Q: The starting design is a nanobody against a YncE family protein from Priestia megaterium.

Target: SVIDGLTNTVISTISVETYPTDIGINSATNRIYISNRGSNTVSVIDAITNTVMAIIPVGNQPTGIEVNSSNNQIYVTHEVENTISVIDGLTNIVVATVPVTSPMANIDEDLSLE

Nanobody: QVQLVESGGGLVQPGGSLRLSCAASGITGDWIFMGWYRQAPGKQRELVARSFSNGSTAYADSVKGRFTISRDNDKSTVYLQMNSLKPEDTAVYYCNILEIFRSTGELTDSWGQGTQVTVSS

The predicted pose of the binder on its target:
């Protein structure tokens, strides 16, 4: 190889919201979810185009994100409030907010909307 | 700033194998994915394979079962093992990384220079 160790790496910057804290990934949909504790939002990134496709208002100070790829739901923890917002990954809308203090397995059982 | 150096491309006969490597240095954010895209002459750049920070992977339908993406233990190098190569796989293969910088609220989308893969008899 003739590569001299100096690269012409091309870099672009994409802004999200303030104080991003956690990242959730749905690889089946190529979507990335970023909790923005500073702006009380979740950014949705289209990982095919590397663009912000949605900014979802959620409750106060979102911190943790978990993605259930089998039902395409996103769970956002609000640790100060001890609540979880449930986002429908198809519509990018908060469909429920529930009180929780439990591990993720309990969250799935507690967040059944049916 | 991240620097990406691809290697491992070359000329191979149909049915052959190649292993591409991408050495990443200068990663200062939290990476979200590392992966490979390719671009054949006259075509748009397309996703080949991607390894996400949560351990999941994604592959283009045209390469499933033939290509495998992997990383070394320190996650500074990503590999693409390409088996059962076809002439349709001829392209420049680009390493790509997405990082998040929590202090600034920014993502950076970084691309290497590419390495040529040619599959011909």
């Amino acid at each position: 190889s003739v590569i001299d160790g100096l690269t012409n790496t091309v870099i672009s910057t994409i802004s999200v919201e303030t104080y991003p804290t956690d990242i959730g990934i749905n690889s089946a949909t190529n979507r990335i979810y970023i909790s923005n504790r500073g702006s009380n939002t979740v950014s949705v990134i289209d990982a095919i185009t590397n663009t912000v496709m949605a900014i979802i208002p959620v409750g106060n100070q979102p911190t943790g994100i978990e993605v259930n790829s089998s039902n395409n739901q996103i769970y956002v923890t609000h640790e100060v409030e001890n609540t979880i917002s449930v986002i429908d990954g198809l519509t990018n809308i908060v469909v429920a907010t529930v009180p929780v203090t439990s591990p993720m397995a309990n969250i799935d059982e507690d967040l059944s909307l049916e | 700033q991240v620097q990406l150096v691809e290697s491992g491309g070359g000329l191979v006969q149909p049915g052959g194998s190649l292993r591409l490597s991408c050495a990443a240095s200068g990663i200062t954010g939290d990476w979200i994915f590392m992966g490979w895209y390719r671009q054949a002459p006259g075509k748009q750049r397309e996703l080949v394979a991607r390894s996400f920070s949560n351990g999941s992977t994604a592959y283009a339908d045209s390469v499933k079962g033939r290509f495998t993406i992997s990383r070394d233990n320190d996650k500074s190098t990503v590999y693409l093992q390409m088996n059962s190569l076809k002439p349709e796989d001829t392209a420049v293969y680009y390493c790509n990384i997405l990082e998040i910088f929590r202090s600034t609220g920014e993502l950076t989308d970084s691309w290497g220079q590419g390495t040529q893969v040619t599959v011909s008899s």

How does it sit?

A: The structures and effects described here all come from computer prediction, not measurement. Numbering is sequential along each chain, not an antibody scheme.

The binder's CDR3 runs alongside a target strand, with G105, L107, D109 and framework W111 making backbone hydrogen bonds to target V16, I14, S12 and V10. Binder I100 and L107 cover a hydrophobic patch around target I34. CDR1 rests on target I23, I32 and A47, while CDR2 reaches target I25 and S27. Each design is compared with the incumbent, the best so far.

Q: Is L107S+T108S, in CDR3, expected to keep, gain or lose binding?

A: It is likely to lose a great deal. Binder L107 lies against target I14, V16, I34 and I45, and T108 against target I11. Small, polar serines probably cover these poorly, but the mutant cannot be placed reliably. The start remains the incumbent.

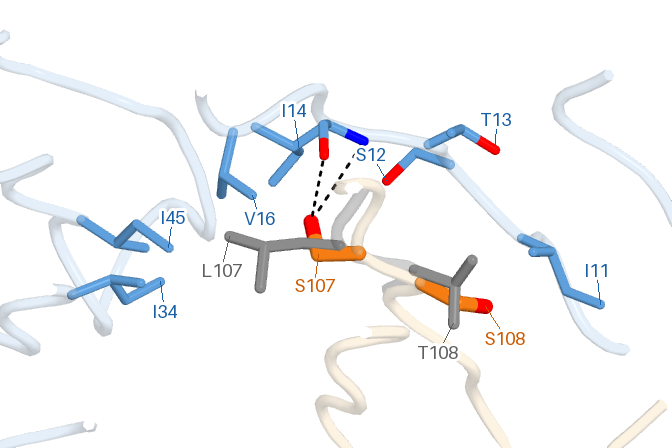
L107S+T108S near target I11, I14, V16, I34 and I45, with old side chains gray, new ones orange and target residues blue. The close-ups each come from a single predicted structure, whose polar contacts are dashed; the discussion ignores those that don't recur across predictions.

Q: Would L107A+D109N+S110R bind any differently from the incumbent?

A: Yes, more weakly, by prediction. Alanine shortens the binder's leucine, asparagine removes a charge beside target N50, and arginine adds bulk where serine grazes target I11. With no dependable model of the complex, the cause stays open.

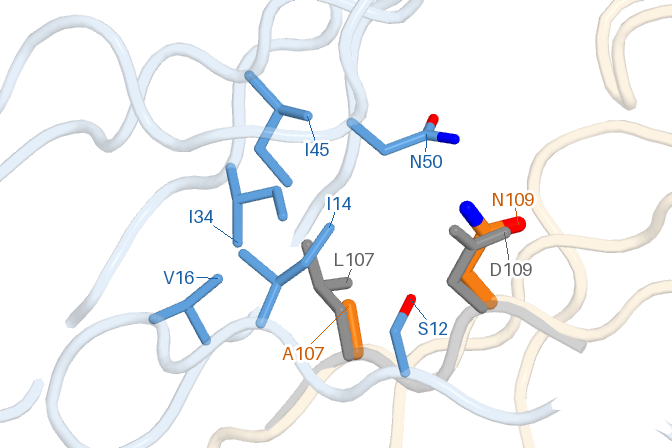
L107A+D109N near target S12, I14, I34 and N50.

Q: If the binder carried E106T+L107T, would binding get stronger?

A: No, predicted binding stays about the same. Binder T106 still rests on target T13. T107 gives up leucine's hydrophobic contacts but keeps the backbone pairing and adds a hydrogen bond to the backbone of target I14. That may compensate, so leucine is not indispensable.

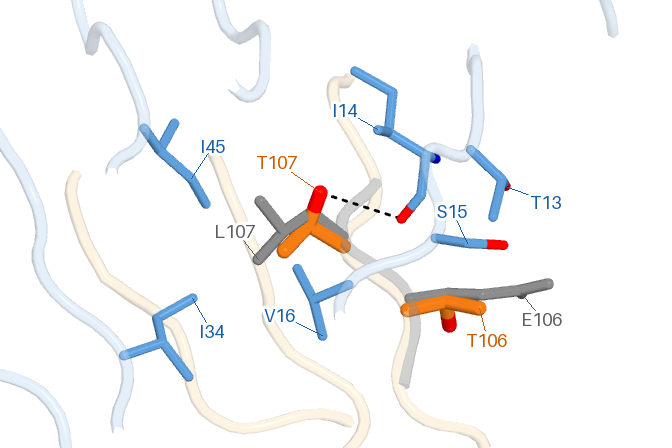
E106T+L107T near target T13, I14, V16 and I34.

Q: Should E106D alone keep, gain or lose binding?

A: It is likely to keep it. The shorter acid stays against target T13 and hydrogen-bonds to target S15, while binder I100 slips off target I23. The changes may offset each other, and the incumbent stands.

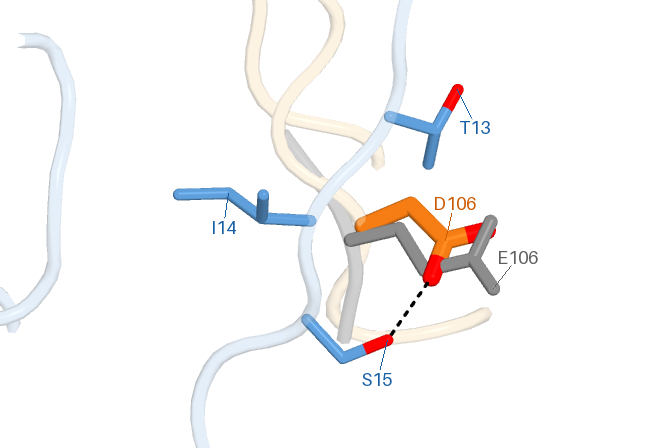
E106D near target T13, I14 and S15.

Q: Would R102V+D109Q change binding?

A: Yes, it is predicted to be much weaker. Binder R102 hydrogen-bonds to the backbone of target T21, which valine's side chain cannot do, and glutamine lengthens the residue facing target N50. Either could matter, as the mutant's placement is uncertain.

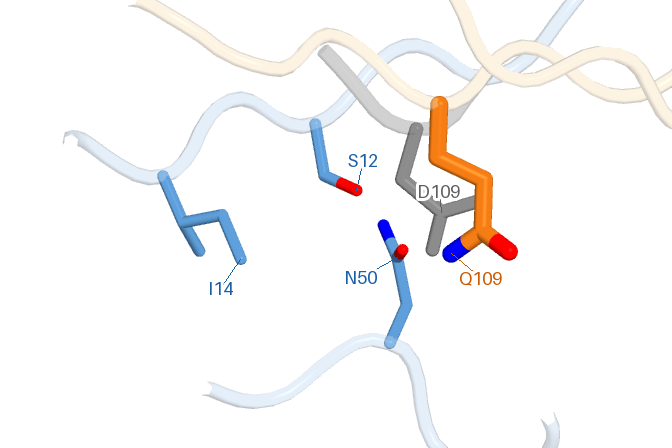
D109Q near target S12, I14 and N50.

Q: Would F33Y+S53A+S110V strengthen binding?

A: No, computed binding hardly moves. In CDR1, Y33 stays on target I32 and trades contact with target A47 for a hydrogen bond to target N50. Binder A53 only brushes target I25, as serine does. Binder V110 settles on target I11, but Q1 leaves it, and D109 stops packing against target N50.

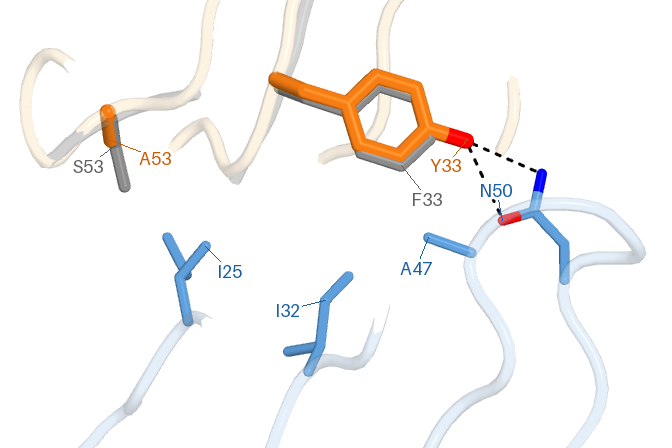
F33Y+S53A near target I25, I32, A47 and N50.

Q: What is expected of A58N, in CDR2?

A: It is likely to gain binding. Alanine scarcely reaches target S27 and N30, whereas asparagine hydrogen-bonds to the backbone of S27. A longer, polar side chain seems to suit this polar loop, even though binder I100 loses contact with target I23. This becomes the incumbent.

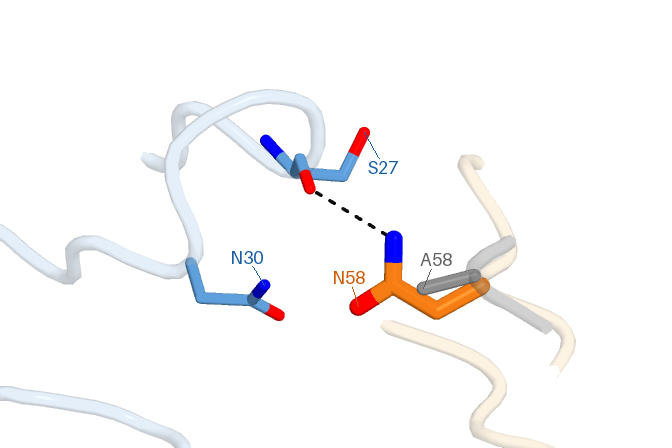
A58N near target S27 and N30.

Q: Would T57I+D109N bind differently from that incumbent?

A: No, essentially no differently in the prediction. Binder T57 only skims target S27, and isoleucine finds no lasting contact. Binder N109 keeps the backbone pairing with target S12 and still lies against target N50, without that hydrogen bond. Binder T108 gains one to target T13. Neither mutation is retained.

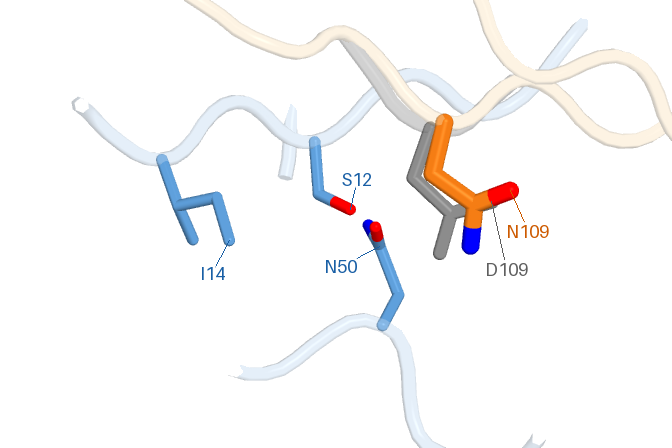
D109N near target S12, I14 and N50.

Q: With S103G+G105A, in CDR3, would binding get stronger?

A: Yes, it is predicted to strengthen. Binder A105 keeps the backbone bond to target V16, and its methyl group now meets target V16 and P20. Binder I100 regains target I23. Position 103 has no stable contact before or after, though glycine may help the loop turn. The credit cannot be divided, and both join the incumbent.

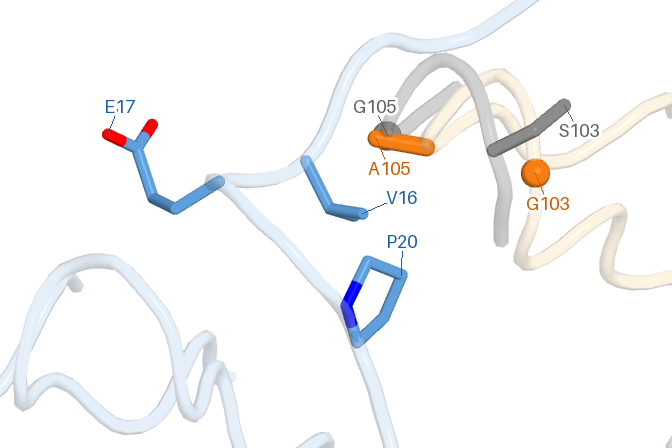
S103G+G105A near target V16, E17 and P20.

Q: Is F33L+L98I+R102D expected to keep, gain or lose binding?

A: It is likely to lose heavily. Binder D102 abandons arginine's contacts with target P20 and T21, and A105 comes off target V16 and P20 except for its backbone bond. That loosening may outweigh the gains: binder L33 adds target A47, I98 meets target N50, and Y37 and N96 form new hydrogen bonds.

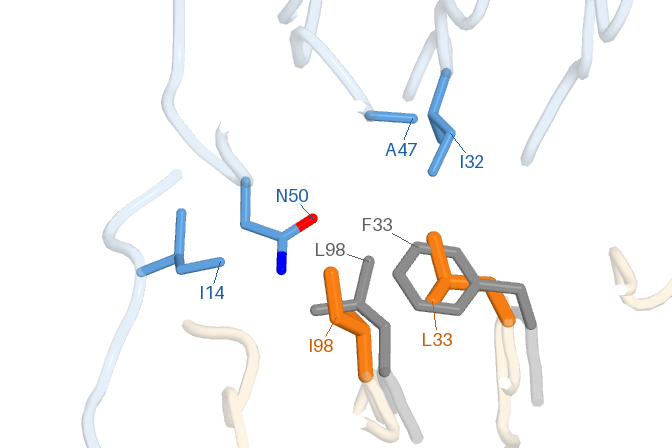
F33L+L98I near target I14, I32, A47 and N50.

Q: Would R102Q+T108G bind any differently?

A: Yes, modelled binding is weaker. Binder Q102 preserves the hydrogen bond to target T21 and the contact with P20, but no longer packs against T21. Binder position 108 has little contact either way. Losing arginine's charge and reach, or making the paired strand floppier with glycine, could be responsible.

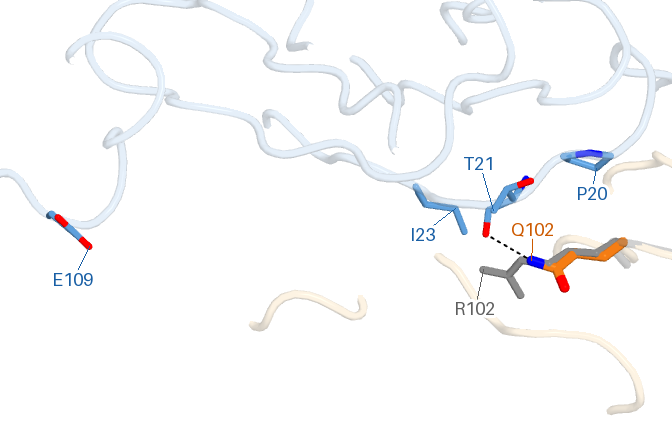
R102Q near target P20, T21, I23 and E109.

Q: If the binder carried F52Y, in CDR2, would binding strengthen?

A: No, it is predicted to weaken sharply. The ring stays on target I25 and S27 and shifts from target A47 to I32. The added hydroxyl shows no hydrogen bond to the target, which could be costly, but the contacts do not explain so large a drop.

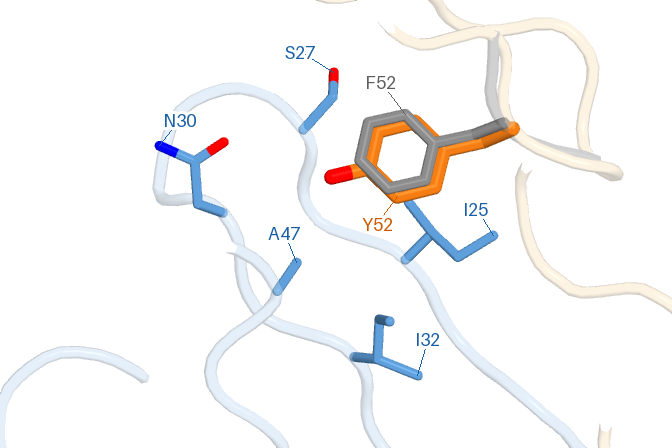
F52Y near target I25, S27, I32 and A47.

Q: What is expected of R102L+A105Y?

A: It is likely to lose much of its binding, and no trustworthy arrangement emerges. Leucine's side chain cannot hydrogen-bond to target T21, and tyrosine may be too large for alanine's place against target V16 and P20.

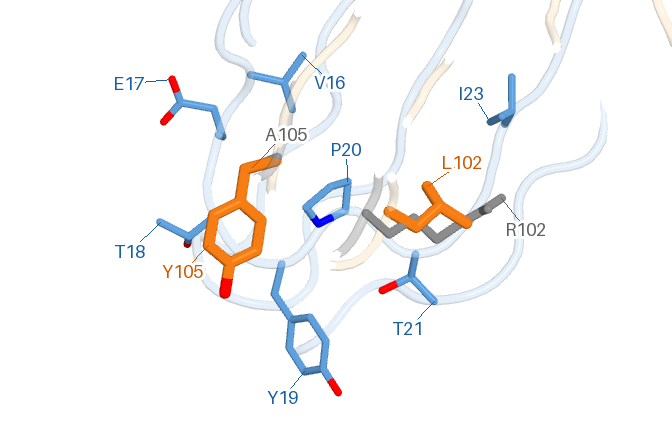
R102L+A105Y near target V16, P20 and T21.

Q: Would S56Y+R102M+L107W alter binding?

A: Yes, predicted binding is far weaker. The mutations replace the binder's hydrogen-bonding side chains at target S27 and T21 and put a large ring at the patch around target I34. Crowding is plausible, but the complex is too uncertain to show it.

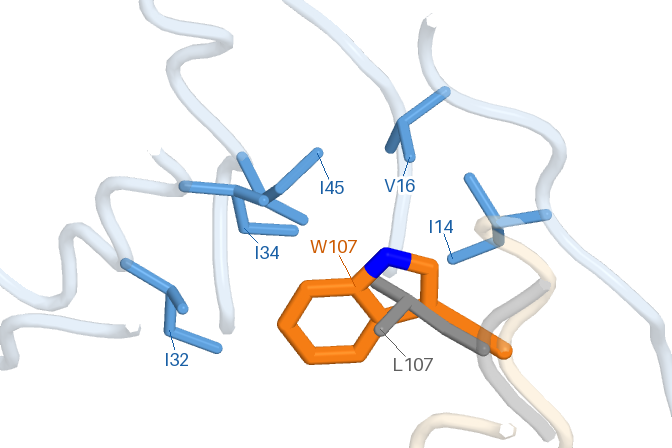
L107W near target I14, V16, I34 and I45.

Q: Would F33Y+L98S+T108V make binding stronger?

A: No, it is expected to weaken greatly, with no reliable binding geometry. Binder Y33 is tolerated in an earlier design, and T108 has little contact. Binder L98 only grazes target I14, I32 and N50, but may support CDR3 in a way serine cannot. That remains a guess.

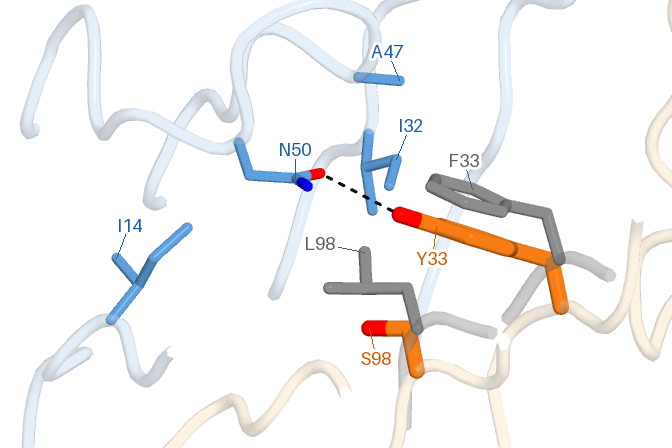
F33Y+L98S near target I14, I32, A47 and N50.

Q: Should F52Y+N54D+D109N keep, gain or lose binding?

A: It is likely to gain. Binder Y52 now hydrogen-bonds to target N30 while lying on target I25, S27 and I32. Binder D54 stays on target I25, and N109 keeps its backbone pairing but drops the hydrogen bond to target N50. In the framework, Y37 bonds to the backbone of target A47 and I48, and L47 meets I48. Since F52Y alone fares badly, its value seems to depend on its partners, perhaps through a satisfied hydroxyl. All three enter the incumbent.

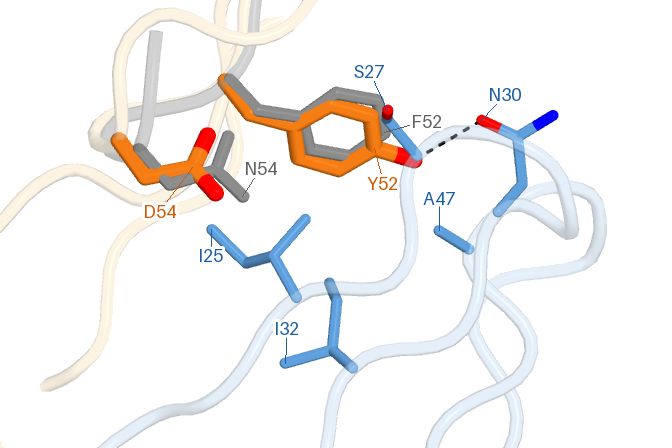
F52Y+N54D near target I25, S27, N30 and I32.

Q: Would I32Y+F33L, in CDR1, bind differently?

A: Yes, more strongly, as modelled. Binder Y32 gives up isoleucine's contacts with target I23 and I32, and L33 keeps target I32 but releases A47. However, binder W31 now lies on target D22 and I23, and binder R50 hydrogen-bonds to target N50. This rearrangement may be the benefit, despite binder I100 and R102 leaving target P20. The pair is carried forward.

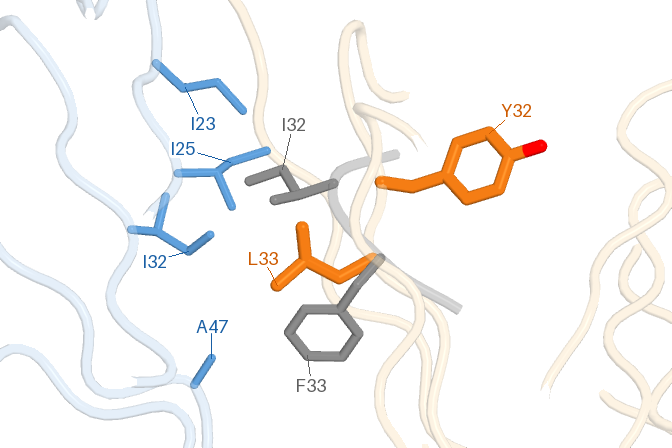
I32Y+F33L near target I23, I25, I32 and A47.

Q: With N58D+R102D+T108D, would binding get stronger?

A: No, the prediction is a steep decline. Binder D58 keeps a hydrogen bond to target N30 but loses the one to the S27 backbone, probably because aspartate cannot donate. Binder D102 loses its hold on target T21, D108 makes little contact, and Y52 leaves target I32. The added negative charge may also hurt on this acidic target.

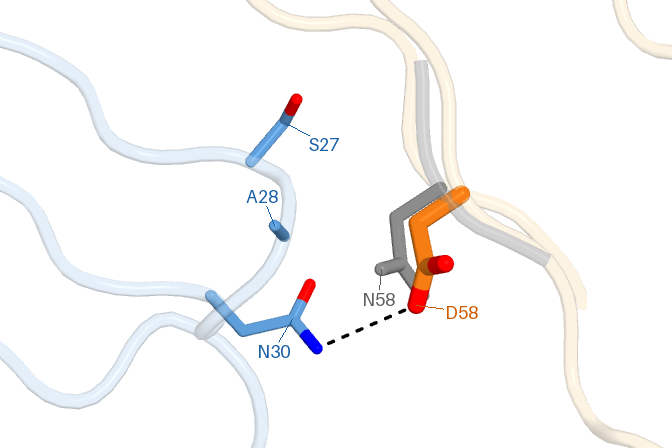
N58D near target S27, A28 and N30.

Q: Which design is best overall?

A: The one carrying I32Y+F33L+F52Y+N54D+A58N+S103G+G105A+D109N. Its interface is confidently modelled, and its predicted binding is far better than the start's.

Final sequence: QVQLVESGGGLVQPGGSLRLSCAASGITGDWYLMGWYRQAPGKQRELVARSYSDGSTNYADSVKGRFTISRDNDKSTVYLQMNSLKPEDTAVYYCNILEIFRGTAELTNSWGQGTQVTVSS

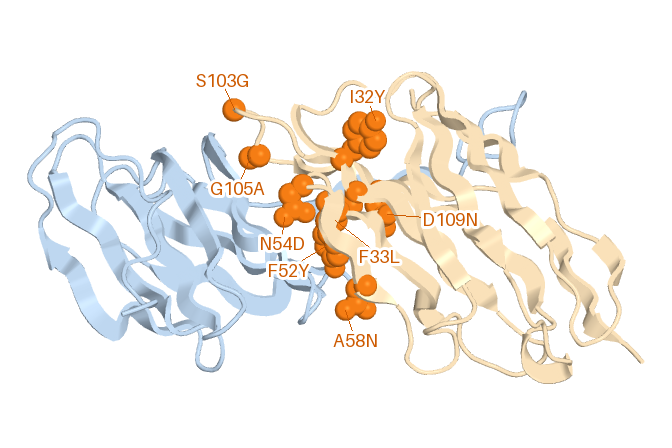
The final complex, with the target pale blue, the binder pale orange and side chains that differ from the start as orange spheres.

Q: What does this target want from a binder?

A: The predictions favor backbone pairing from binder positions 105, 107, 109 and 111 along target V10 to V16. Beside it, they favor hydrophobic cover of target I23, I32, I34 and I45, supplied by binder W31, L33, I100 and L107, although threonine can serve at 107 alongside E106T. Binder 105 suits a small residue, and 109 accepts aspartate or asparagine.

At target S27 and N30, they favor hydrogen-bonding side chains, namely binder S56 and N58, with N58 the only gain traced to a single mutation. Tyrosine at binder 52 helps only in company, here with N54D+D109N. Arginine is favored at binder 102, facing target T21: every design replacing it fares worse, though each has other mutations too.

The predictions argue against F52Y alone and, less certainly because the mutations come in groups, against acids at binder 58 and 102, large rings at 105 or 107, and very small side chains at 98 or 107.